The target was a Tox-URI2 domain-containing protein from Bacillales. Its sequence, which may represent a single domain, was: MNHGYEIYTKSGGKKNVVKVGISAGRLNKNGSSRRANKQVRKWNKQAGYEKYKSRVVQKKLKGRSKALRWEQGHVNRVYLKKAKLNKHRRPTPQKWRWY

The site comprised a helical stretch of the target, including Asn76, Arg77, Leu80 and Lys81, together with the loop residues Lys82, Gln94, Lys95, Trp96, Trp98 and Tyr99. It thus offered both positive charges and hydrophobic surface.

The first parent sequence was a 79-residue minibinder: SEEEEEMREEAQAFVNFFMEQVKDAVKKLGKKVDVKNIVKKAKEYLIENGIIDAKKDKKLMKIFEKMLTKNLKKYKAAQ

Predicted starting complex, target first:
Amino acid sequence: MNHGYEIYTKSGGKKNVVKVGISAGRLNKNGSSRRANKQVRKWNKQAGYEKYKSRVVQKKLKGRSKALRWEQGHVNRVYLKKAKLNKHRRPTPQKWRWY
Amino acid sequence: SEEEEEMREEAQAFVNFFMEQVKDAVKKLGKKVDVKNIVKKAKEYLIENGIIDAKKDKKLMKIFEKMLTKNLKKYKAAQ
């Protein structure tokens, strides 16, 4: 059972998604992602302040194939909304070709 | 409602993305622009690339389709 998460920043009240991720790990009691929280702690330590936050966006992604499809789709979704994805490596957003 | 307003905001963000992608072609083609086909292709992209779930996001898709169609017709008419 997998979950999907975002890691984001807020600057001047404006949210920017920096990374989208998935994890097979169990959620914490409060519904947060252990994997996302570990990454946020690492990046905040490097930044020297509480710059990054995370949230679980999708729960109960059964199997790796479904989780990977969700990850690609969510990357595309936040990209269309102008997320910079500046800490995100893979998957990259999929281009629209309409002609 | 708050949920509906959030859907309209997201739909508007999607519309802005597609308008940026098609503006130059709409300007060049003018009256020859096939608005229905552009909207069809945009909807296919959203579904095929996992952005919108055809079953779970029916209301969002409906808002998006109406909004994109209106924006494309308006932009086409202004050319």

Each design changed the parent sequence, meaning the best binder up to that point, and was compared with it. All structures and changes in binding reported here were predicted, not measured.

## Design 1: F17Y/Y45F

Phe17, in the binder's first helix, lay against target Leu80. Tyr45, in its second helix, touched Leu80 and Trp96 and hydrogen-bonded to the Gln94 backbone. According to the structural model, F17Y/Y45F increased binding, and it became the parent sequence.

Tyr17 kept Leu80, reached Trp96 and hydrogen-bonded to that residue's backbone. Phe45 gave up the Gln94 bond and packed against Leu80, Lys95 and Trp96. Both rings suited this hydrophobic patch, but the design could not separate their contributions.

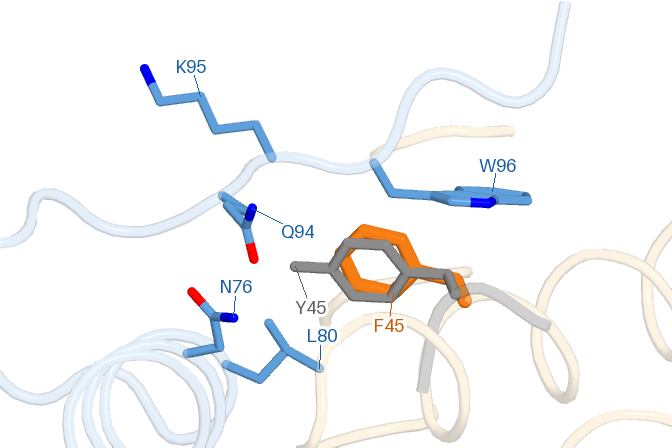
Y45F near target Leu80, Gln94, Lys95 and Trp96, with the old side chain gray, the new one orange and target residues blue. Here and below, any dashes link polar atoms that lie close in one sampled model; the description keeps to bonds found in a majority of the models.

## Design 2: Y17L/E20A

Binder Tyr17 contacted target Leu80 and Trp96, while Glu20, a helical turn away, formed a salt bridge with Lys82. In silico, Y17L/E20A lowered affinity sharply and was dropped.

Leu17 reached only Leu80, Ala20 had no lasting partner, and the binder's Phe18 and Phe45 came away from Leu80. New contacts with target Tyr99 did not compensate. The missing ring, the missing charge or both could have been responsible.

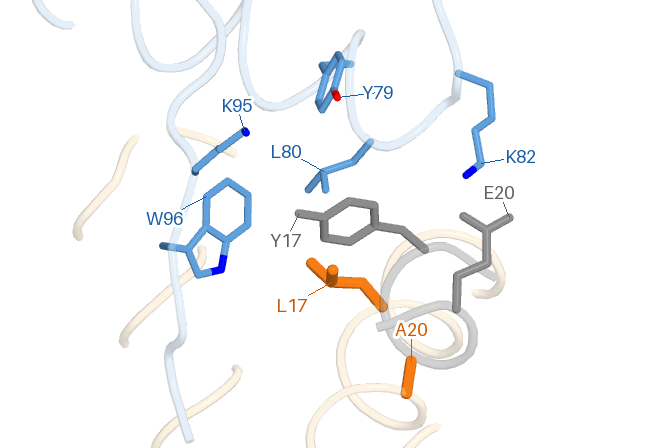
Y17L/E20A near target Leu80, Lys82 and Trp96.

## Design 3: E20Q/F45R

Binder Glu20 paired with target Lys82, and Phe45 rested on Leu80, Lys95 and Trp96. With E20Q/F45R introduced, predicted binding was impaired, so the parent sequence stayed.

Neutral Gln20 made no stable contact. Arg45 left Leu80 for Trp96, Trp98 and a hydrogen bond to the Arg97 backbone. Binder Gln21 also gained backbone hydrogen bonds, but these apparently could not offset the lost salt bridge and hydrophobic packing.

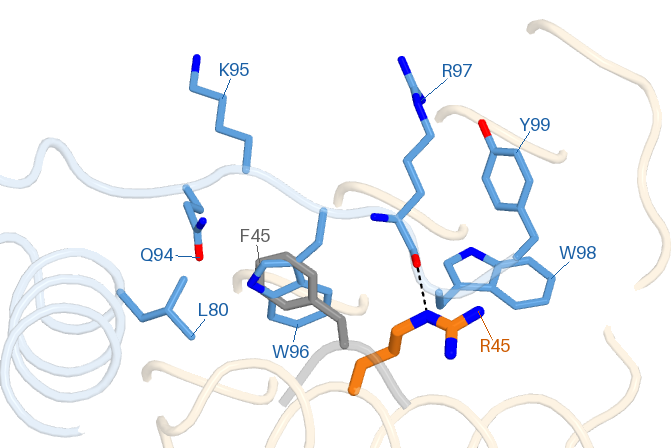
F45R near target Leu80, Trp96, Arg97 and Trp98.

## Design 4: D57E

Asp57, in a binder loop, formed a salt bridge with target Arg77. For D57E, the computed verdict was favorable, and the change joined F17Y/Y45F in the parent sequence.

Glu57 kept the bridge, and its extra methylene may have let the charges meet more comfortably. Elsewhere, binder Lys31 gained contact with target Trp98 and Tyr99, and Phe45 with Gln94, suggesting a small adjustment across the interface.

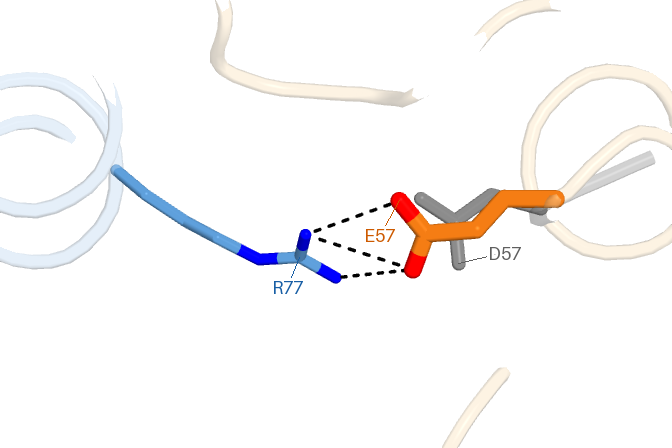
D57E beside target Arg77.

## Design 5: I52F

The binder's loop residue Ile52 only grazed target Arg77. The predicted effect of I52F was a decrease in binding, and it was not kept.

Phe52 found no consistent partner, and binder Asn49 lost its packing against target Gln94. The bulkier ring may have disturbed the loop while adding nothing to the interface.

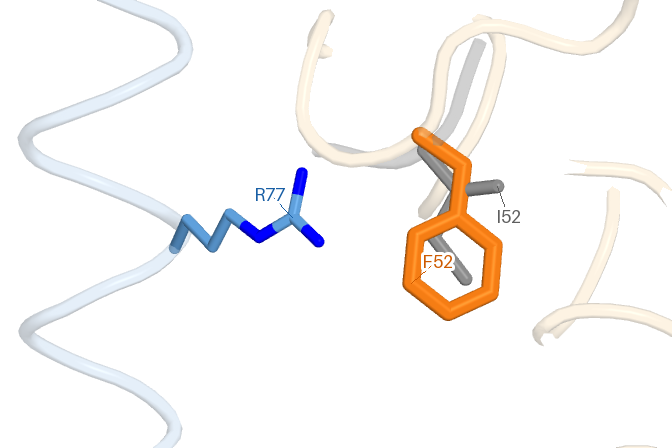
I52F beside target Arg77.

## Design 6: Y17F

Binder Tyr17 packed against target Leu80 and Trp96 and hydrogen-bonded to the Trp96 backbone. The structural model indicated that Y17F left binding essentially unaffected, so Tyr17 was retained.

Phe17 touched only Leu80, while binder Lys41 picked up Trp98 and a backbone hydrogen bond with Trp96. The tyrosine hydroxyl therefore seemed dispensable, hinting that Y45F had mattered more in design 1.

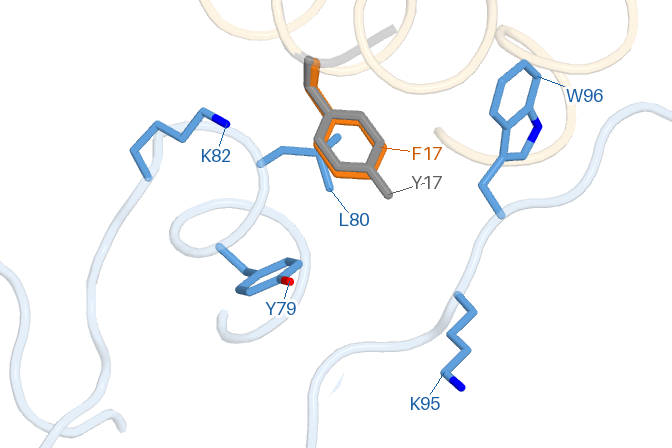
Y17F near target Leu80 and Trp96.

## Design 7: L46Y/I51E

Leu46, in the binder's second helix, brushed target Leu80. Ile51, in the following loop, packed against Asn76, Arg77 and Leu80 and made a backbone hydrogen bond with Arg77. In silico, L46Y/I51E reduced affinity greatly and was set aside.

Tyr46 had no steady contact. Glu51 hydrogen-bonded to target His74 and still touched Arg77, but left Asn76 and Leu80. Binder Glu10 and Phe14 also lost packing on the target helix. A charge replacing a hydrophobic anchor plausibly shifted the binder, although Tyr46 may have contributed.

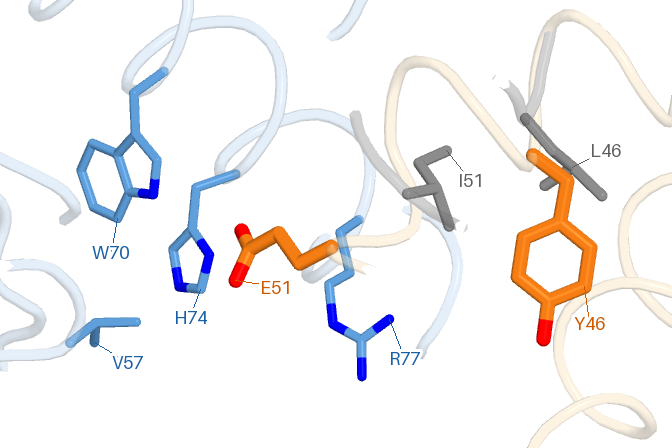
L46Y/I51E near target His74 and Arg77, with the old binder overlaid on the new pose.

## Design 8: Q21G/K31R

Gln21, in the binder's first helix, touched target Trp96, and the loop residue Lys31 lay on Trp98 and Tyr99. Introducing Q21G/K31R brought no appreciable change in predicted binding, and neither was adopted.

Gly21 barely reached Trp96, and binder Phe45 lost Gln94. Arg31 covered the same aromatic residues as lysine, as might be expected of another long, positive side chain. Gln21 seemed to contribute little, unless the changes offset each other.

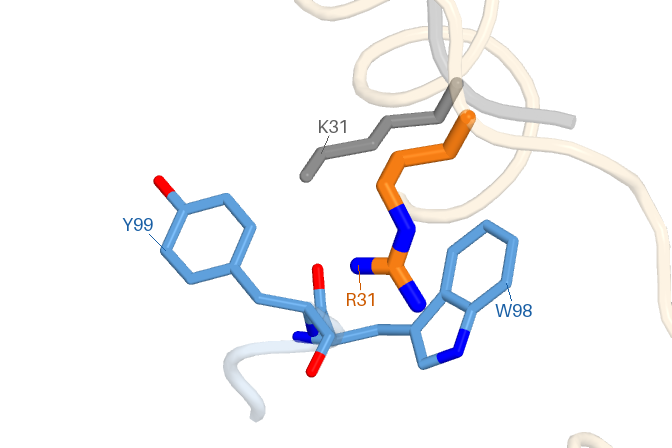
K31R beside target Trp98 and Tyr99.

## Design 9: V26R/I51Y

Val26, in the binder's first helix, made glancing contact with target Trp98, while Ile51 sat against Asn76, Arg77 and Leu80. The computed verdict on V26R/I51Y was strongly unfavorable, and the parent sequence stood.

The complex could not be modelled reliably, so contacts offered no explanation. Tyrosine may have been too large for position 51, or arginine may have disrupted the binder's own packing.

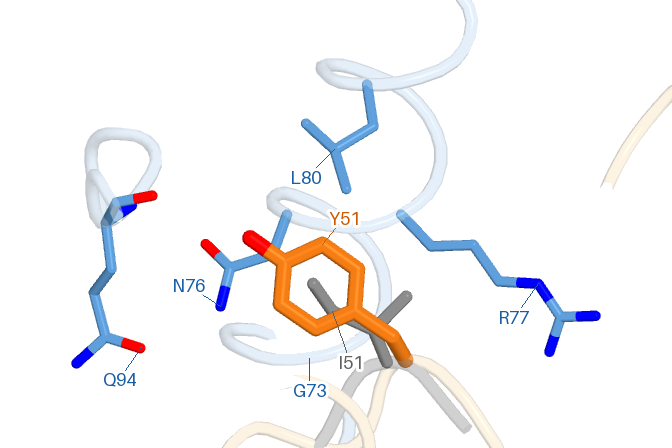
I51Y near target Asn76, Arg77 and Leu80.

## Design 10: I38V

Ile38, in the binder's second helix, rested on target Trp98. The predicted change in binding for I38V was negligible, and isoleucine stayed.

Val38 preserved the contact. A slightly smaller branched hydrophobic side chain was apparently enough to meet the indole ring.

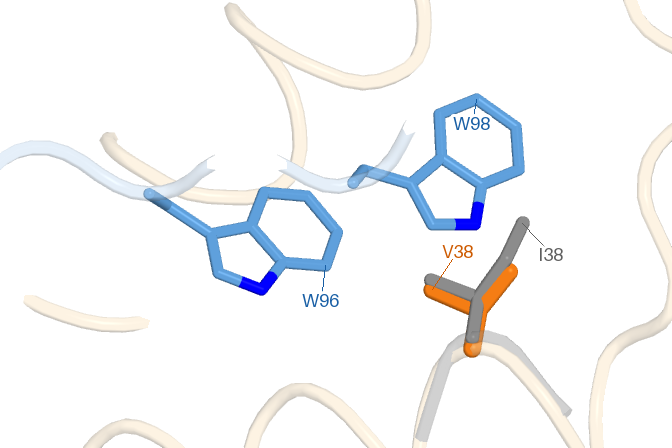
I38V near target Trp96 and Trp98.

## Design 11: E10Q/I51Q

Glu10, in the binder's first helix, formed salt bridges with target Arg77 and Lys81, and Ile51 packed against Asn76, Arg77 and Leu80. According to the structural model, E10Q/I51Q decreased binding severely, and it was discarded.

Gln10 had no stable partner, and Gln51 only skimmed target Gly73 and Asn76. Hydrogen bonds from binder Tyr17 and Asn49 also disappeared. Both charge pairing and hydrophobic packing on the target helix had gone, so neither change could be blamed alone.

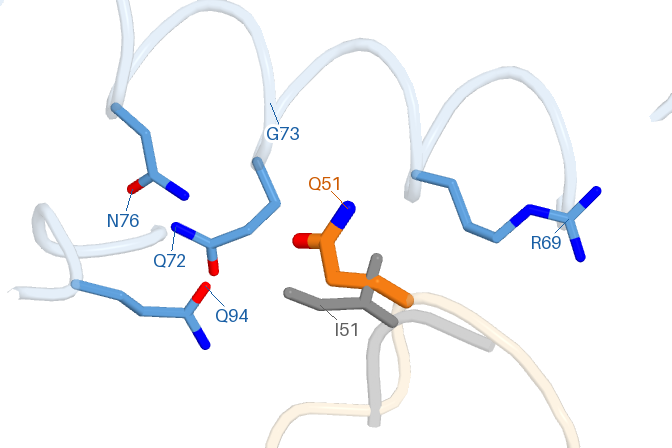
I51Q near target Gly73 and Asn76, with the old binder overlaid on the new pose.

## Design 12: E57D/K73E

Binder Glu57 paired with target Arg77, whereas Lys73, in the binder's third helix, had no regular contact with the target. In silico, E57D/K73E lowered affinity and was not carried forward.

Asp57 still bridged to Arg77 and Glu73 stayed unengaged, but binder Lys31 lost target Trp98 and Tyr99. This mirrored design 4 and supported a preference for the longer acid, though an effect of K73E could not be excluded.

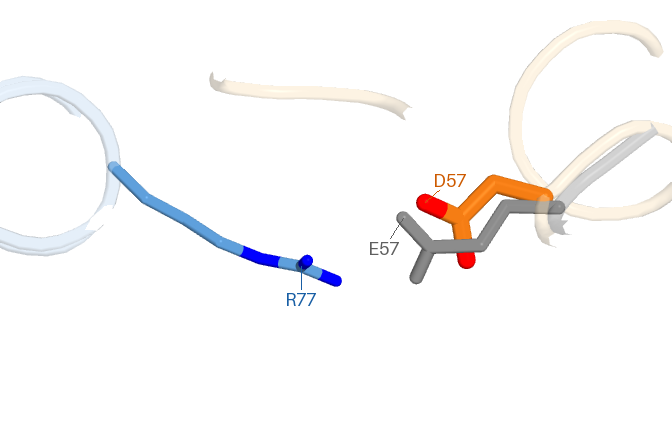
E57D beside target Arg77.

## Design 13: E10D

Binder Glu10 bridged target Arg77 and Lys81 and also packed against Lys81. With E10D introduced, predicted binding was about the same, and the parent sequence kept glutamate.

Asp10 maintained all of these interactions. Unlike position 57, this position seemed indifferent to the length of the acid.

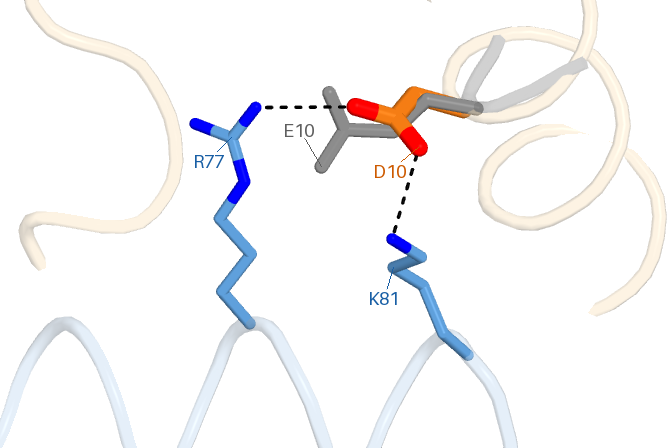
E10D beside target Arg77 and Lys81.

## Design 14: E10M/Y17F

Binder Glu10 paired with target Arg77 and Lys81, and Tyr17 contacted Leu80 and Trp96. For E10M/Y17F, the computed verdict was highly unfavorable, and both changes were dropped.

Met10 touched Arg77 but could form no salt bridges. Phe17 kept its packing without the hydrogen bond. Since Y17F alone had been neutral, losing the negative charge at position 10 was the likely cause.

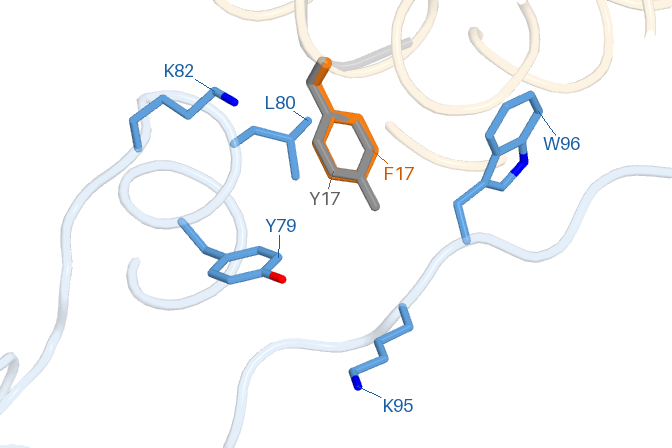
Y17F near target Leu80 and Trp96.

## Design 15: F18L/F45Q

Phe18, in the binder's first helix, lay on target Leu80 and Trp96, and Phe45 spanned Leu80, Gln94, Lys95 and Trp96. The predicted effect of F18L/F45Q was weaker binding, so both phenylalanines remained.

Leu18 touched Trp98 instead, and Gln45 retained only Trp96. Binder Val22 also came away from Trp96, and Tyr17 lost its hydrogen bond. Removing both rings probably left the hydrophobic patch poorly covered, though their separate shares were unresolved.

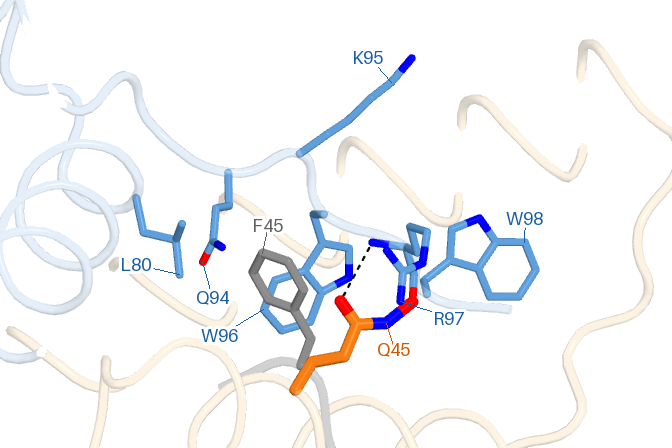
F45Q near target Leu80, Gln94, Lys95 and Trp96.

## Design 16: E57R

Binder Glu57 formed its salt bridge with target Arg77. In the structural model, E57R decreased binding, and it was not adopted.

Arg57 made no lasting contact, and binder Asn49 lost its packing on target Gln94. Reversing the charge removed an attraction and presumably introduced repulsion from Arg77.

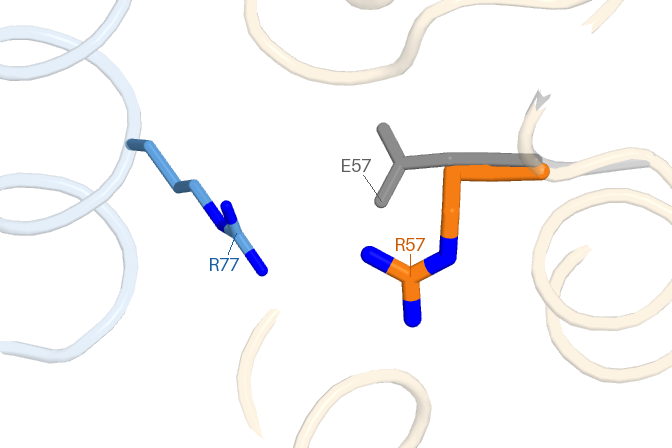
E57R beside target Arg77.

## Design 17: Y17P

Binder Tyr17 touched target Leu80 and Trp96 and hydrogen-bonded to the Trp96 backbone. In silico, Y17P lowered affinity, leaving the parent sequence in place.

Pro17 contacted only Leu80. Binder Val22 lost Trp96 and Phe45 lost Leu80 and Gln94, although Gln21 gained hydrogen bonds to the target backbone. Proline lacks both an aromatic ring and a backbone amide hydrogen, so it probably reduced packing and strained the helix.

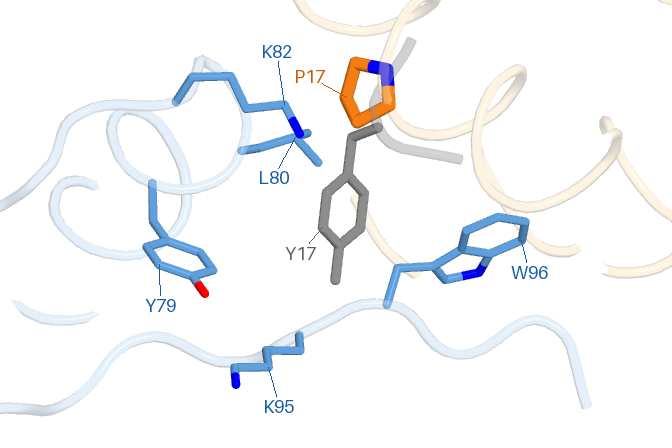
Y17P near target Leu80 and Trp96.

## The final sequence and the target's preferences

The best binder was design 4, carrying F17Y/Y45F/D57E. Its interface was modelled confidently, and its predicted binding was far better than that of the starting binder. Its sequence was: SEEEEEMREEAQAFVNYFMEQVKDAVKKLGKKVDVKNIVKKAKEFLIENGIIDAKKEKKLMKIFEKMLTKNLKKYKAAQ

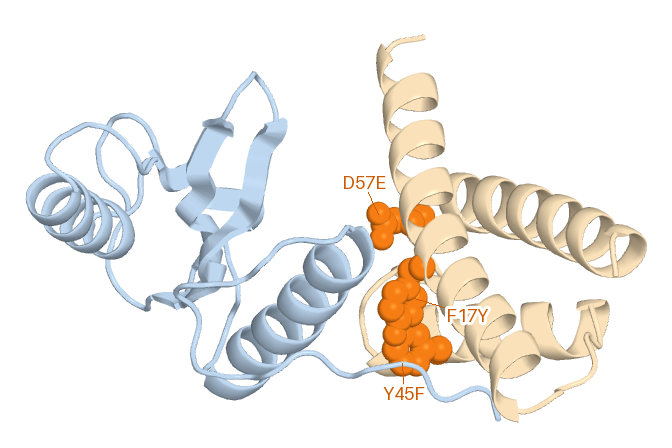
The whole final complex, with the target pale blue, the binder pale orange and side chains differing from the start as orange spheres.

The predictions favored acidic residues facing the target's positive helix: Glu or Asp at binder position 10 for Arg77 and Lys81, and preferably Glu at 57 for Arg77. Glu20 opposite Lys82 also appeared worth keeping, although it was never changed alone.

On the hydrophobic patch around target Leu80 and Trp96, they favored Tyr or Phe at binder position 17 and, on evidence from paired changes, Phe at 18 and 45. Ile51 appeared to anchor the binder against Asn76, Arg77 and Leu80, since every design replacing it fared far worse, though always alongside another change. Near Trp98 there was more latitude, with Ile or Val accepted at 38 and Lys or Arg at 31.

The predictions argued against neutralizing or reversing the interface acids, placing polar side chains at 45 or 51, adding bulky rings at 51 or 52, and putting proline at 17.